Q: What chemical problem does this site on bacterial arsenate reductase pose for a minibinder?

A: Exposed methionines and other nonpolar side chains lie among lysines, arginines, acids and open loop backbone. A binder has to cover greasy surface without stranding polar groups away from water. All structures and outcomes here are computed, not measured.

Q: The target sequence is: MIELYGIPNCDTMKKARAWLAEHGIDYRFHDYKKEGIDETTLRGWIEQVGWETLLNRRGMMWRKVPPEVREHIDQASAIRLMLETPSIIKRPVLIDDKGRVHVGFKPEQYQALFG

The starting binder, 70 residues long, is: SPPMSFDDLIARWIRRMRAEFLRLKNQEGMSIEEEARLEVERMKEEGGMEDEGEEDDLEASVLFFEQLDQ

Structure prediction before any mutation:
């Protein structure tokens, strides 16, 4: 089963879900708002792709994080931040049928995965 | 050497954000969506926002304020 994580109403998520539907790819959607994310799941993603790939350091949420946390950000503090505020996690996160983690959406990326 | 753990710093930050959110909600009658929109506009005026889609920033802001309202 393909697993897709994110926030349902953002443009990038809409594009990713539309692409999957157009290409007949079944997936289960996980809404960060309704489900949050547990530490075991997050640590599993970090093991594959690293916390730097998952933490959204662009946009407004990062700018709201206290300078003391931003200046010394590392894996431990990134985990704390992402658990407390899932809105700072990049989206989408796709888990393919082999359990591999893929972050972000571009049609070329998904075409390579499923094409 | 830092005087506080990162857990403590993040918890304090969230507490302060929740207090301000609740103040605006209770004293000025602002909805979550209104606060999220104003926050996105404020960050744009302060500069430094990347060329991300505005809708993505808005939805991240909505999620953040919804969590504060718990």
């Amino acid at each position: 089963m393909i697993e897709l994580y994110g926030i349902p109403n953002c443009d990038t998520m809409k594009k990713a879900r539309a692409w999957l539907a157009e290409h007949g790819i079944d997936y289960r959607f996980h809404d960060y708002k309704k489900e949050g994310i547990d530490e075991t799941t997050l640590r599993g993603w970090i093991e594959q792709v690293g916390w730097e790939t998952l933490l959204n350091r662009r946009g407004m949420m990062w700018r709201k994080v206290p300078p003391e946390v931003r200046e010394h950000i590392d894996q431990a503090s990134a985990i704390r931040l992402m658990l407390e505020t899932p809105s700072i996690i990049k989206r989408p996160v796709l888990i393919d049928d082999k359990g591999r983690v893929h972050v972000g959406f571009k049609p070329e990326q998904y075409q390579a995965l499923f094409g | 050497s830092p005087p506080m753990s990162f857990d403590d710093l993040i918890a304090r930050w969230i507490r302060r954000m929740r207090a301000e959110f609740l103040r605006l909600k209770n004293q000025e009658g602002m909805s979550i969506e209104e606060e999220a929109r104003l926050e996105v506009e404020r960050m744009k005026e302060e500069g430094g926002m990347e060329d991300e889609g505005e809708e993505d920033d808005l939805e991240a802001s909505v999620l953040f304020f919804e969590q504060l309202d718990q």

What happens with alanine in place of Glu39, in the binder's second helix?

A: Glu39 touches target Met60 and forms a salt bridge with target Lys64. Predicted affinity is about level, so the start remains the working design. Alanine hardly reaches either residue, suggesting that the bridge adds little.

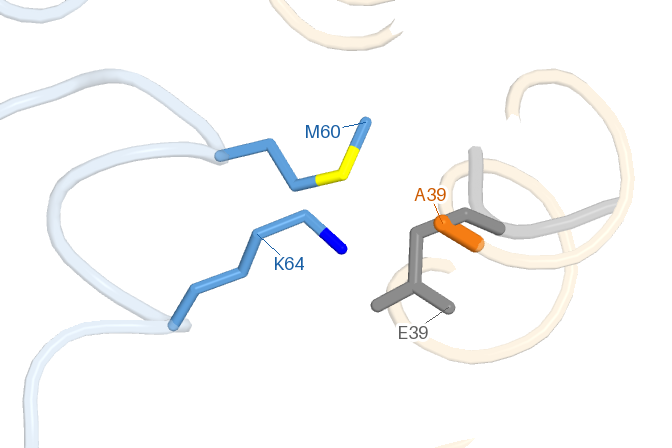
Alanine in place of Glu39 near target Met60 and Lys64, with the old side chain gray, the new one orange and target residues blue. In every panel, a dashed line is a polar contact in that particular model; a bond that most other predictions lack is treated as absent in the text.

Q: And aspartate in place of Glu66, in the third helix?

A: Glu66 pairs with target Lys33. The swap is predicted to be harmless but is not kept. The shorter acid touches Lys33 without the salt bridge, which perhaps matters little because water competes for both charges.

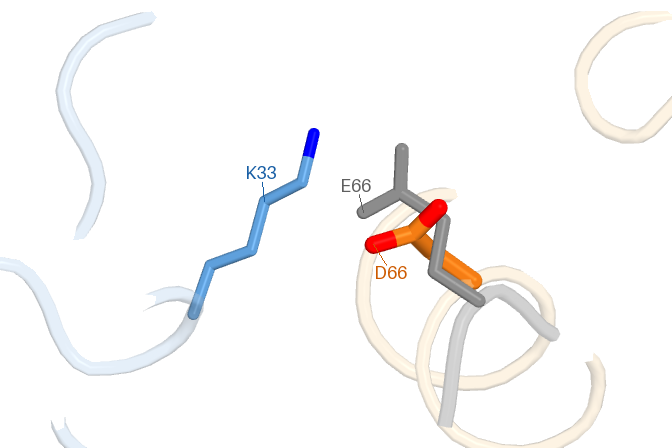
Aspartate in place of Glu66, with target Lys33.

Q: What about tyrosine in place of Gly48, in the binder's loop?

A: Gly48 has no lasting contact with the target. Predicted binding hardly changes, and glycine stays. Tyrosine lies against target Arg58, Gly59, Met60 and Arg63, hydrogen bonding to the backbone of the first two, while binder Glu55 loses its bridge to target Lys14. Added contacts need not bring a net gain.

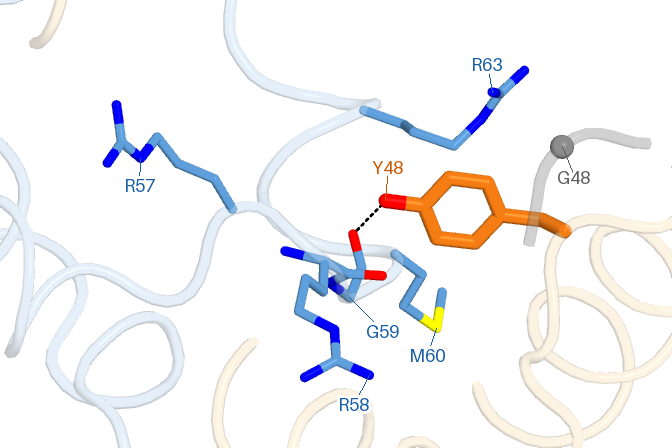
Tyrosine in place of Gly48, with target Arg58, Gly59, Met60 and Arg63.

Q: How does phenylalanine fare in place of Ser61, in the third helix?

A: Ser61 touches only target Met60. Predicted affinity rises sharply, and this variant becomes the working design. The ring reaches target Met60, Met61 and Lys64, and binder Trp13 also gains contact with Met61. Flexible methionines and the hydrocarbon stem of lysine suit an aromatic ring, so it probably buries surface that serine leaves open.

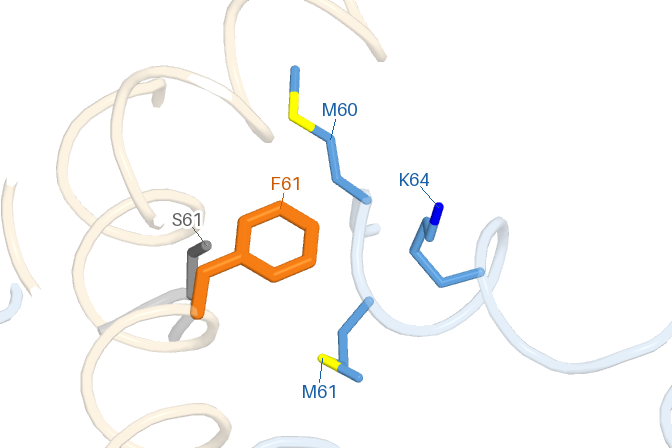
Phenylalanine in place of Ser61, with target Met60, Met61 and Lys64.

Q: And leucine in place of Ile14, in the first helix?

A: Ile14 rests against target Glu84. The calculation has no clear preference, so isoleucine stays. Leucine only grazes target Glu84 and Thr85, consistent with a peripheral position.

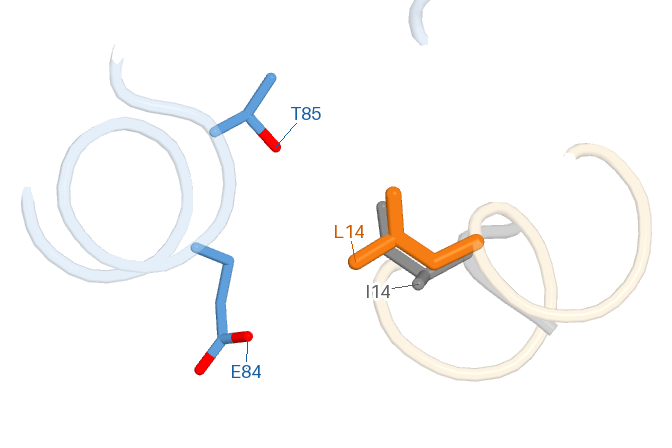
Leucine in place of Ile14, with target Glu84 and Thr85.

Q: What does valine do in place of Leu63, in the third helix?

A: Leu63 contacts target Ile7, Tyr32, Lys33, Pro86 and Ser87. Predicted binding is similar, and leucine is retained. Valine still meets Ile7, Lys33 and Ser87, which may be all the cover this patch needs.

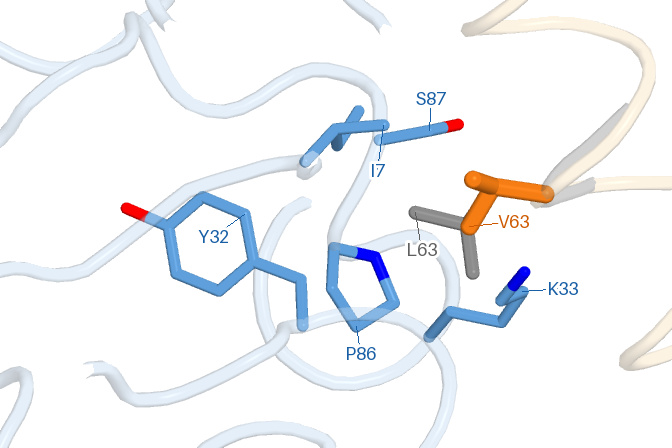
Valine in place of Leu63, with target Ile7, Tyr32, Lys33, Pro86 and Ser87.

Q: What about tyrosine in place of Glu39?

A: In the working design, Glu39 touches target Lys64 and pairs with its charge. Predicted affinity holds steady, and the swap is set aside. Tyrosine keeps the contact without the bridge, again suggesting that the charge is dispensable.

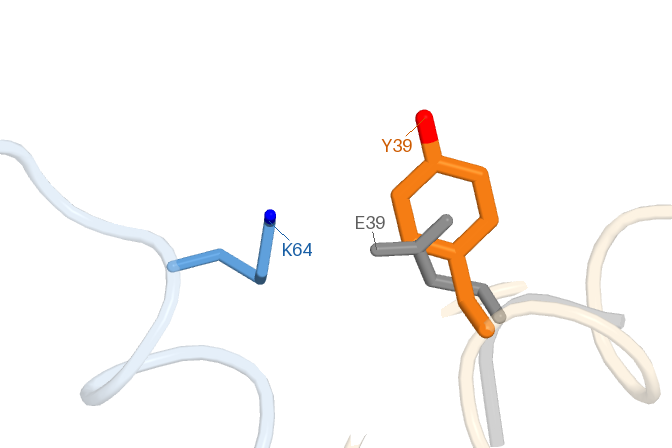
Tyrosine in place of Glu39, with target Lys64.

Q: And threonine in place of Asp57, in the third helix?

A: Asp57 touches target Met60 and hydrogen bonds to its backbone. This variant is predicted to bind worse, so aspartate stays. Threonine keeps the touch but loses the bond, and the binder's backbone bonds to target Arg63 and Ser87 also go. Aspartate may help seat the surrounding interface.

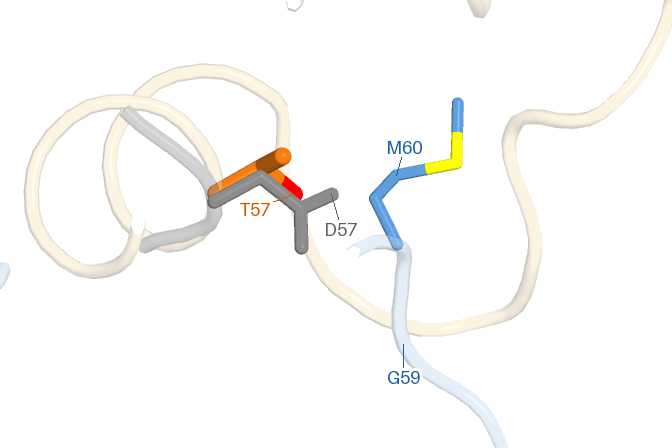
Threonine in place of Asp57, with target Gly59 and Met60.

Q: How about serine in place of Glu50, in the loop?

A: Glu50 makes a salt bridge with target Arg63. The swap is favored by the calculation and carried forward. Serine sits against target Gly59, the backbone of binder Gly48 bonds to Arg63, and binder Asp51 forms a backbone-to-backbone hydrogen bond with target Arg58. The smaller residue probably lets the loop fit more snugly.

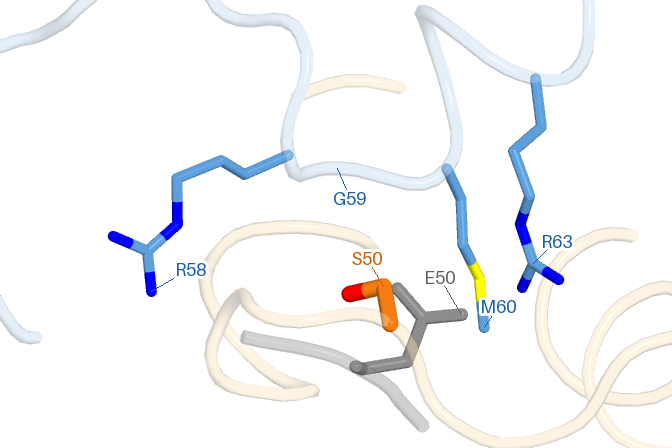
Serine in place of Glu50, with target Arg58, Gly59, Met60 and Arg63.

Q: What happens with valine in place of Phe64, in the third helix?

A: Phe64 lies against target Met61 and Thr85. Predicted affinity falls steeply, and phenylalanine stays. The variant cannot be placed reliably on the target, so its contacts are unknown. Short, branched valine probably cannot fill the ring's space, and it also suits a helix less well.

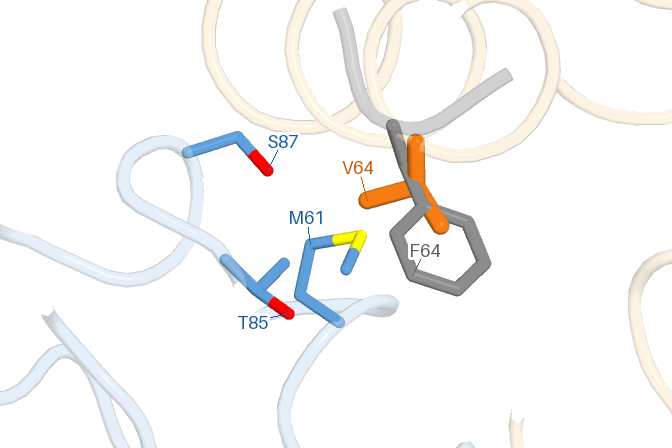
Valine in place of Phe64, with target Met61, Thr85 and Ser87.

Q: And asparagine in place of Glu55, in the same helix?

A: Glu55 touches target Asp11. Predicted binding is stronger, and asparagine joins the working design. It contacts target Cys10 and Asp11 and hydrogen bonds to the backbone of Asp11. A neutral amide plausibly suits this acidic neighbor better than another acid does.

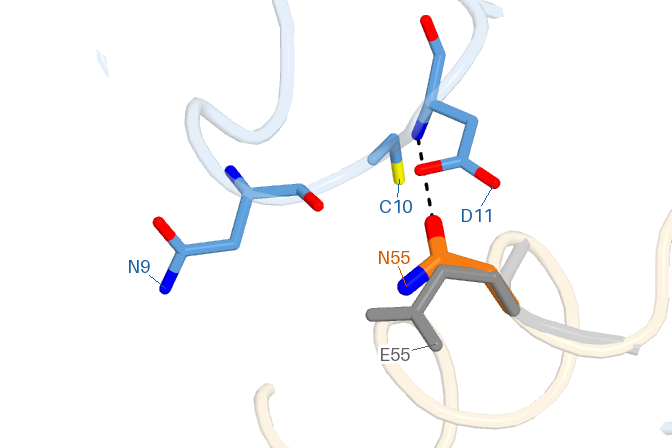
Asparagine in place of Glu55, with target Asn9, Cys10 and Asp11.

Q: What about glutamate in place of Trp13, in the first helix?

A: Trp13 spans target Met61, Lys64, Val65 and Pro66 and hydrogen bonds to the backbone of Lys64. The swap is predicted to be harmful and is dropped. Glutamate merely brushes Lys64 and Pro66. The likely cost is losing both the broad ring and its hydrogen bond donor.

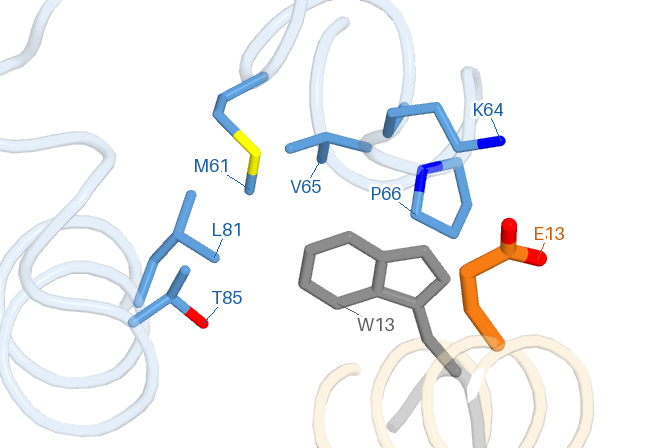
Glutamate in place of Trp13, with target Met61, Lys64, Val65 and Pro66.

Q: What if glutamate in place of Ser50 comes with asparagine in place of Phe64?

A: Ser50 touches target Gly59, and Phe64 touches target Met61 and Thr85. Predicted binding is weaker, so neither swap is kept. Glutamate meets target Met60, asparagine retains only Met61, and the loop bonds from binder Gly48 and Asp51 disappear. Both swaps may contribute, given the earlier variants at these positions, but their shares cannot be separated.

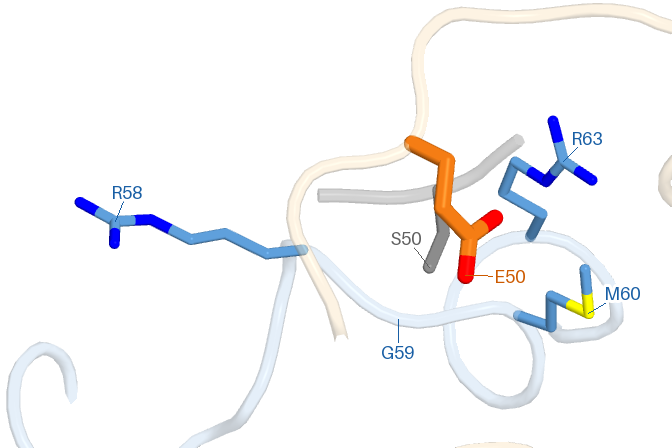
Glutamate in place of Ser50, with target Arg58, Gly59, Met60 and Arg63.

Q: And isoleucine in place of Ala60, in the third helix?

A: The backbone of Ala60 hydrogen bonds to target Ser87. Predicted affinity is much the same, so alanine remains. Isoleucine touches target Met61 and Ser87, but that bond goes, and binder Trp13 loses contact with Met61. Gains and losses may cancel.

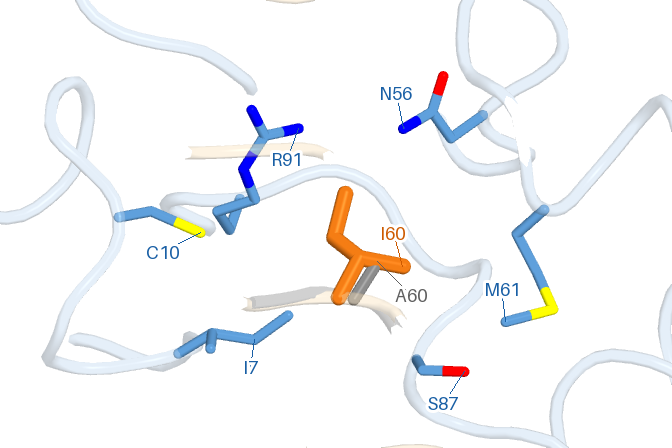
Isoleucine in place of Ala60, with target residues including Met61 and Ser87.

Q: How about asparagine in place of Asp57 together with isoleucine in place of Glu59?

A: Asp57 bonds to the backbone of target Met60, while Glu59, in the same helix, touches target Asn9 and Cys10. The pair is disfavored by the calculation and left out. Asparagine preserves the bond, and isoleucine keeps both contacts and adds target Ile7, so these contacts do not explain the result. Removing negative charge, or losing binder Asp51's bond to target Arg58, might matter, but neither swap can be singled out.

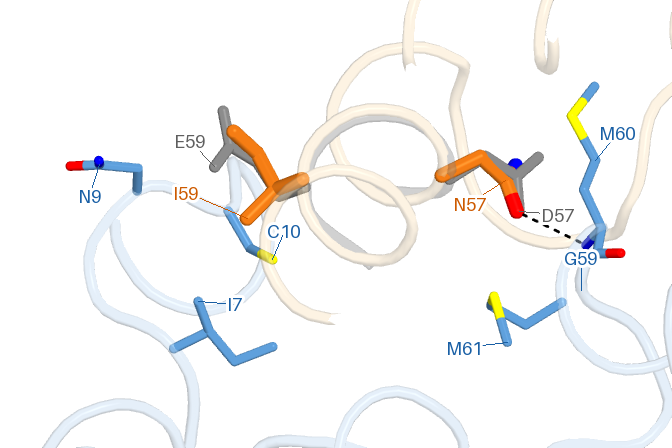
Asparagine in place of Asp57 and isoleucine in place of Glu59, with target Ile7, Asn9, Cys10 and Met60.

Q: What does aspartate do in place of Glu28, in the first helix?

A: Glu28 makes no persistent target contact. The swap is predicted to be neutral and is not adopted. Aspartate also stays clear of the target, the likely reason.

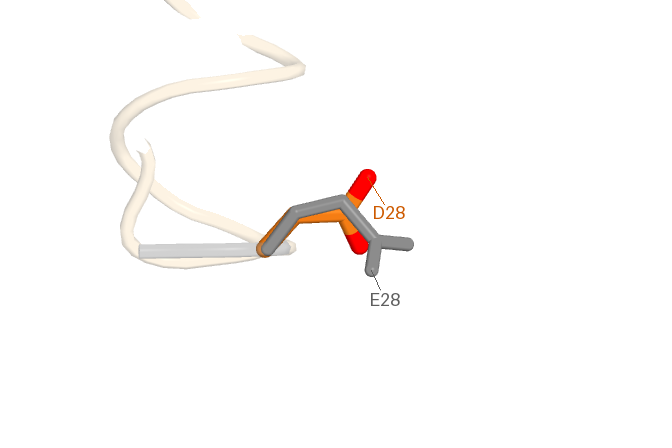
Aspartate in place of Glu28, with no target residue near enough to draw.

Q: And valine in place of Phe6, along with isoleucine in place of Gln67?

A: Phe6, in the first helix, contacts target Val69 and Ser77. Gln67, in the third, skims target Glu84, Thr85 and Pro86. Predicted affinity rises, and both swaps are kept. Valine meets target Val69, His72 and Ser77, and isoleucine rests on Pro86. Binder Ile10 gains Val69 and Ser77, while binder Trp13 gains target Leu81 but loses its hydrogen bond. A closer nonpolar fit may be responsible, though neither swap can take the credit alone.

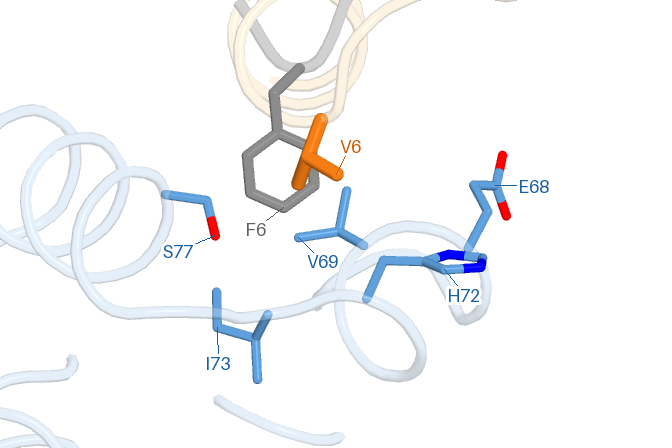
Valine in place of Phe6, with target Val69, His72 and Ser77.

Q: Which design comes out best overall?

A: The one combining Val6, Ser50, Asn55, Phe61 and Ile67, which is predicted to bind far better than the start. Its sequence is: SPPMSVDDLIARWIRRMRAEFLRLKNQEGMSIEEEARLEVERMKEEGGMSDEGENDDLEAFVLFFEILDQ

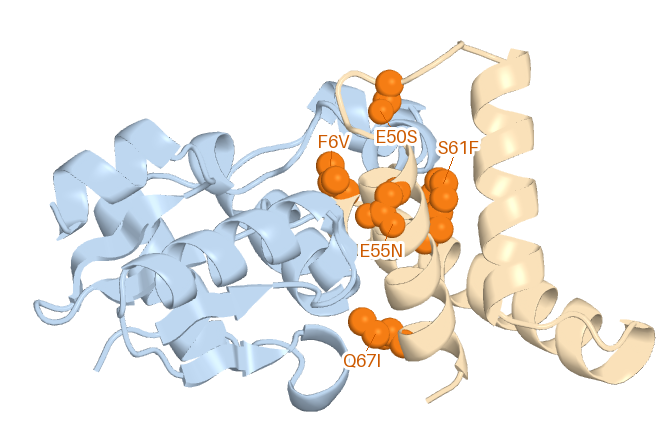
The whole final complex, with the target pale blue, the binder pale orange and side chains that differ from the start as orange spheres.

Q: What does this target want from a binder?

A: The predictions favor aromatic side chains at binder positions 13, 61 and 64, covering the target surface around Met60, Met61, Lys64, Pro66 and Thr85. Phenylalanine at 61 brings the largest predicted gain.

Around that core, they favor polar residues suited to the target's backbone: a small serine at binder position 50, a neutral asparagine at 55 and aspartate at 57. Valine at 6 and isoleucine at 67 are favored as a pair.

They argue against trading the core rings for small or polar side chains, and against glutamate at 50 or 55. The salt bridges from binder positions 39 and 66 appear optional, and extra bulk at 48 or 60 brings no predicted benefit.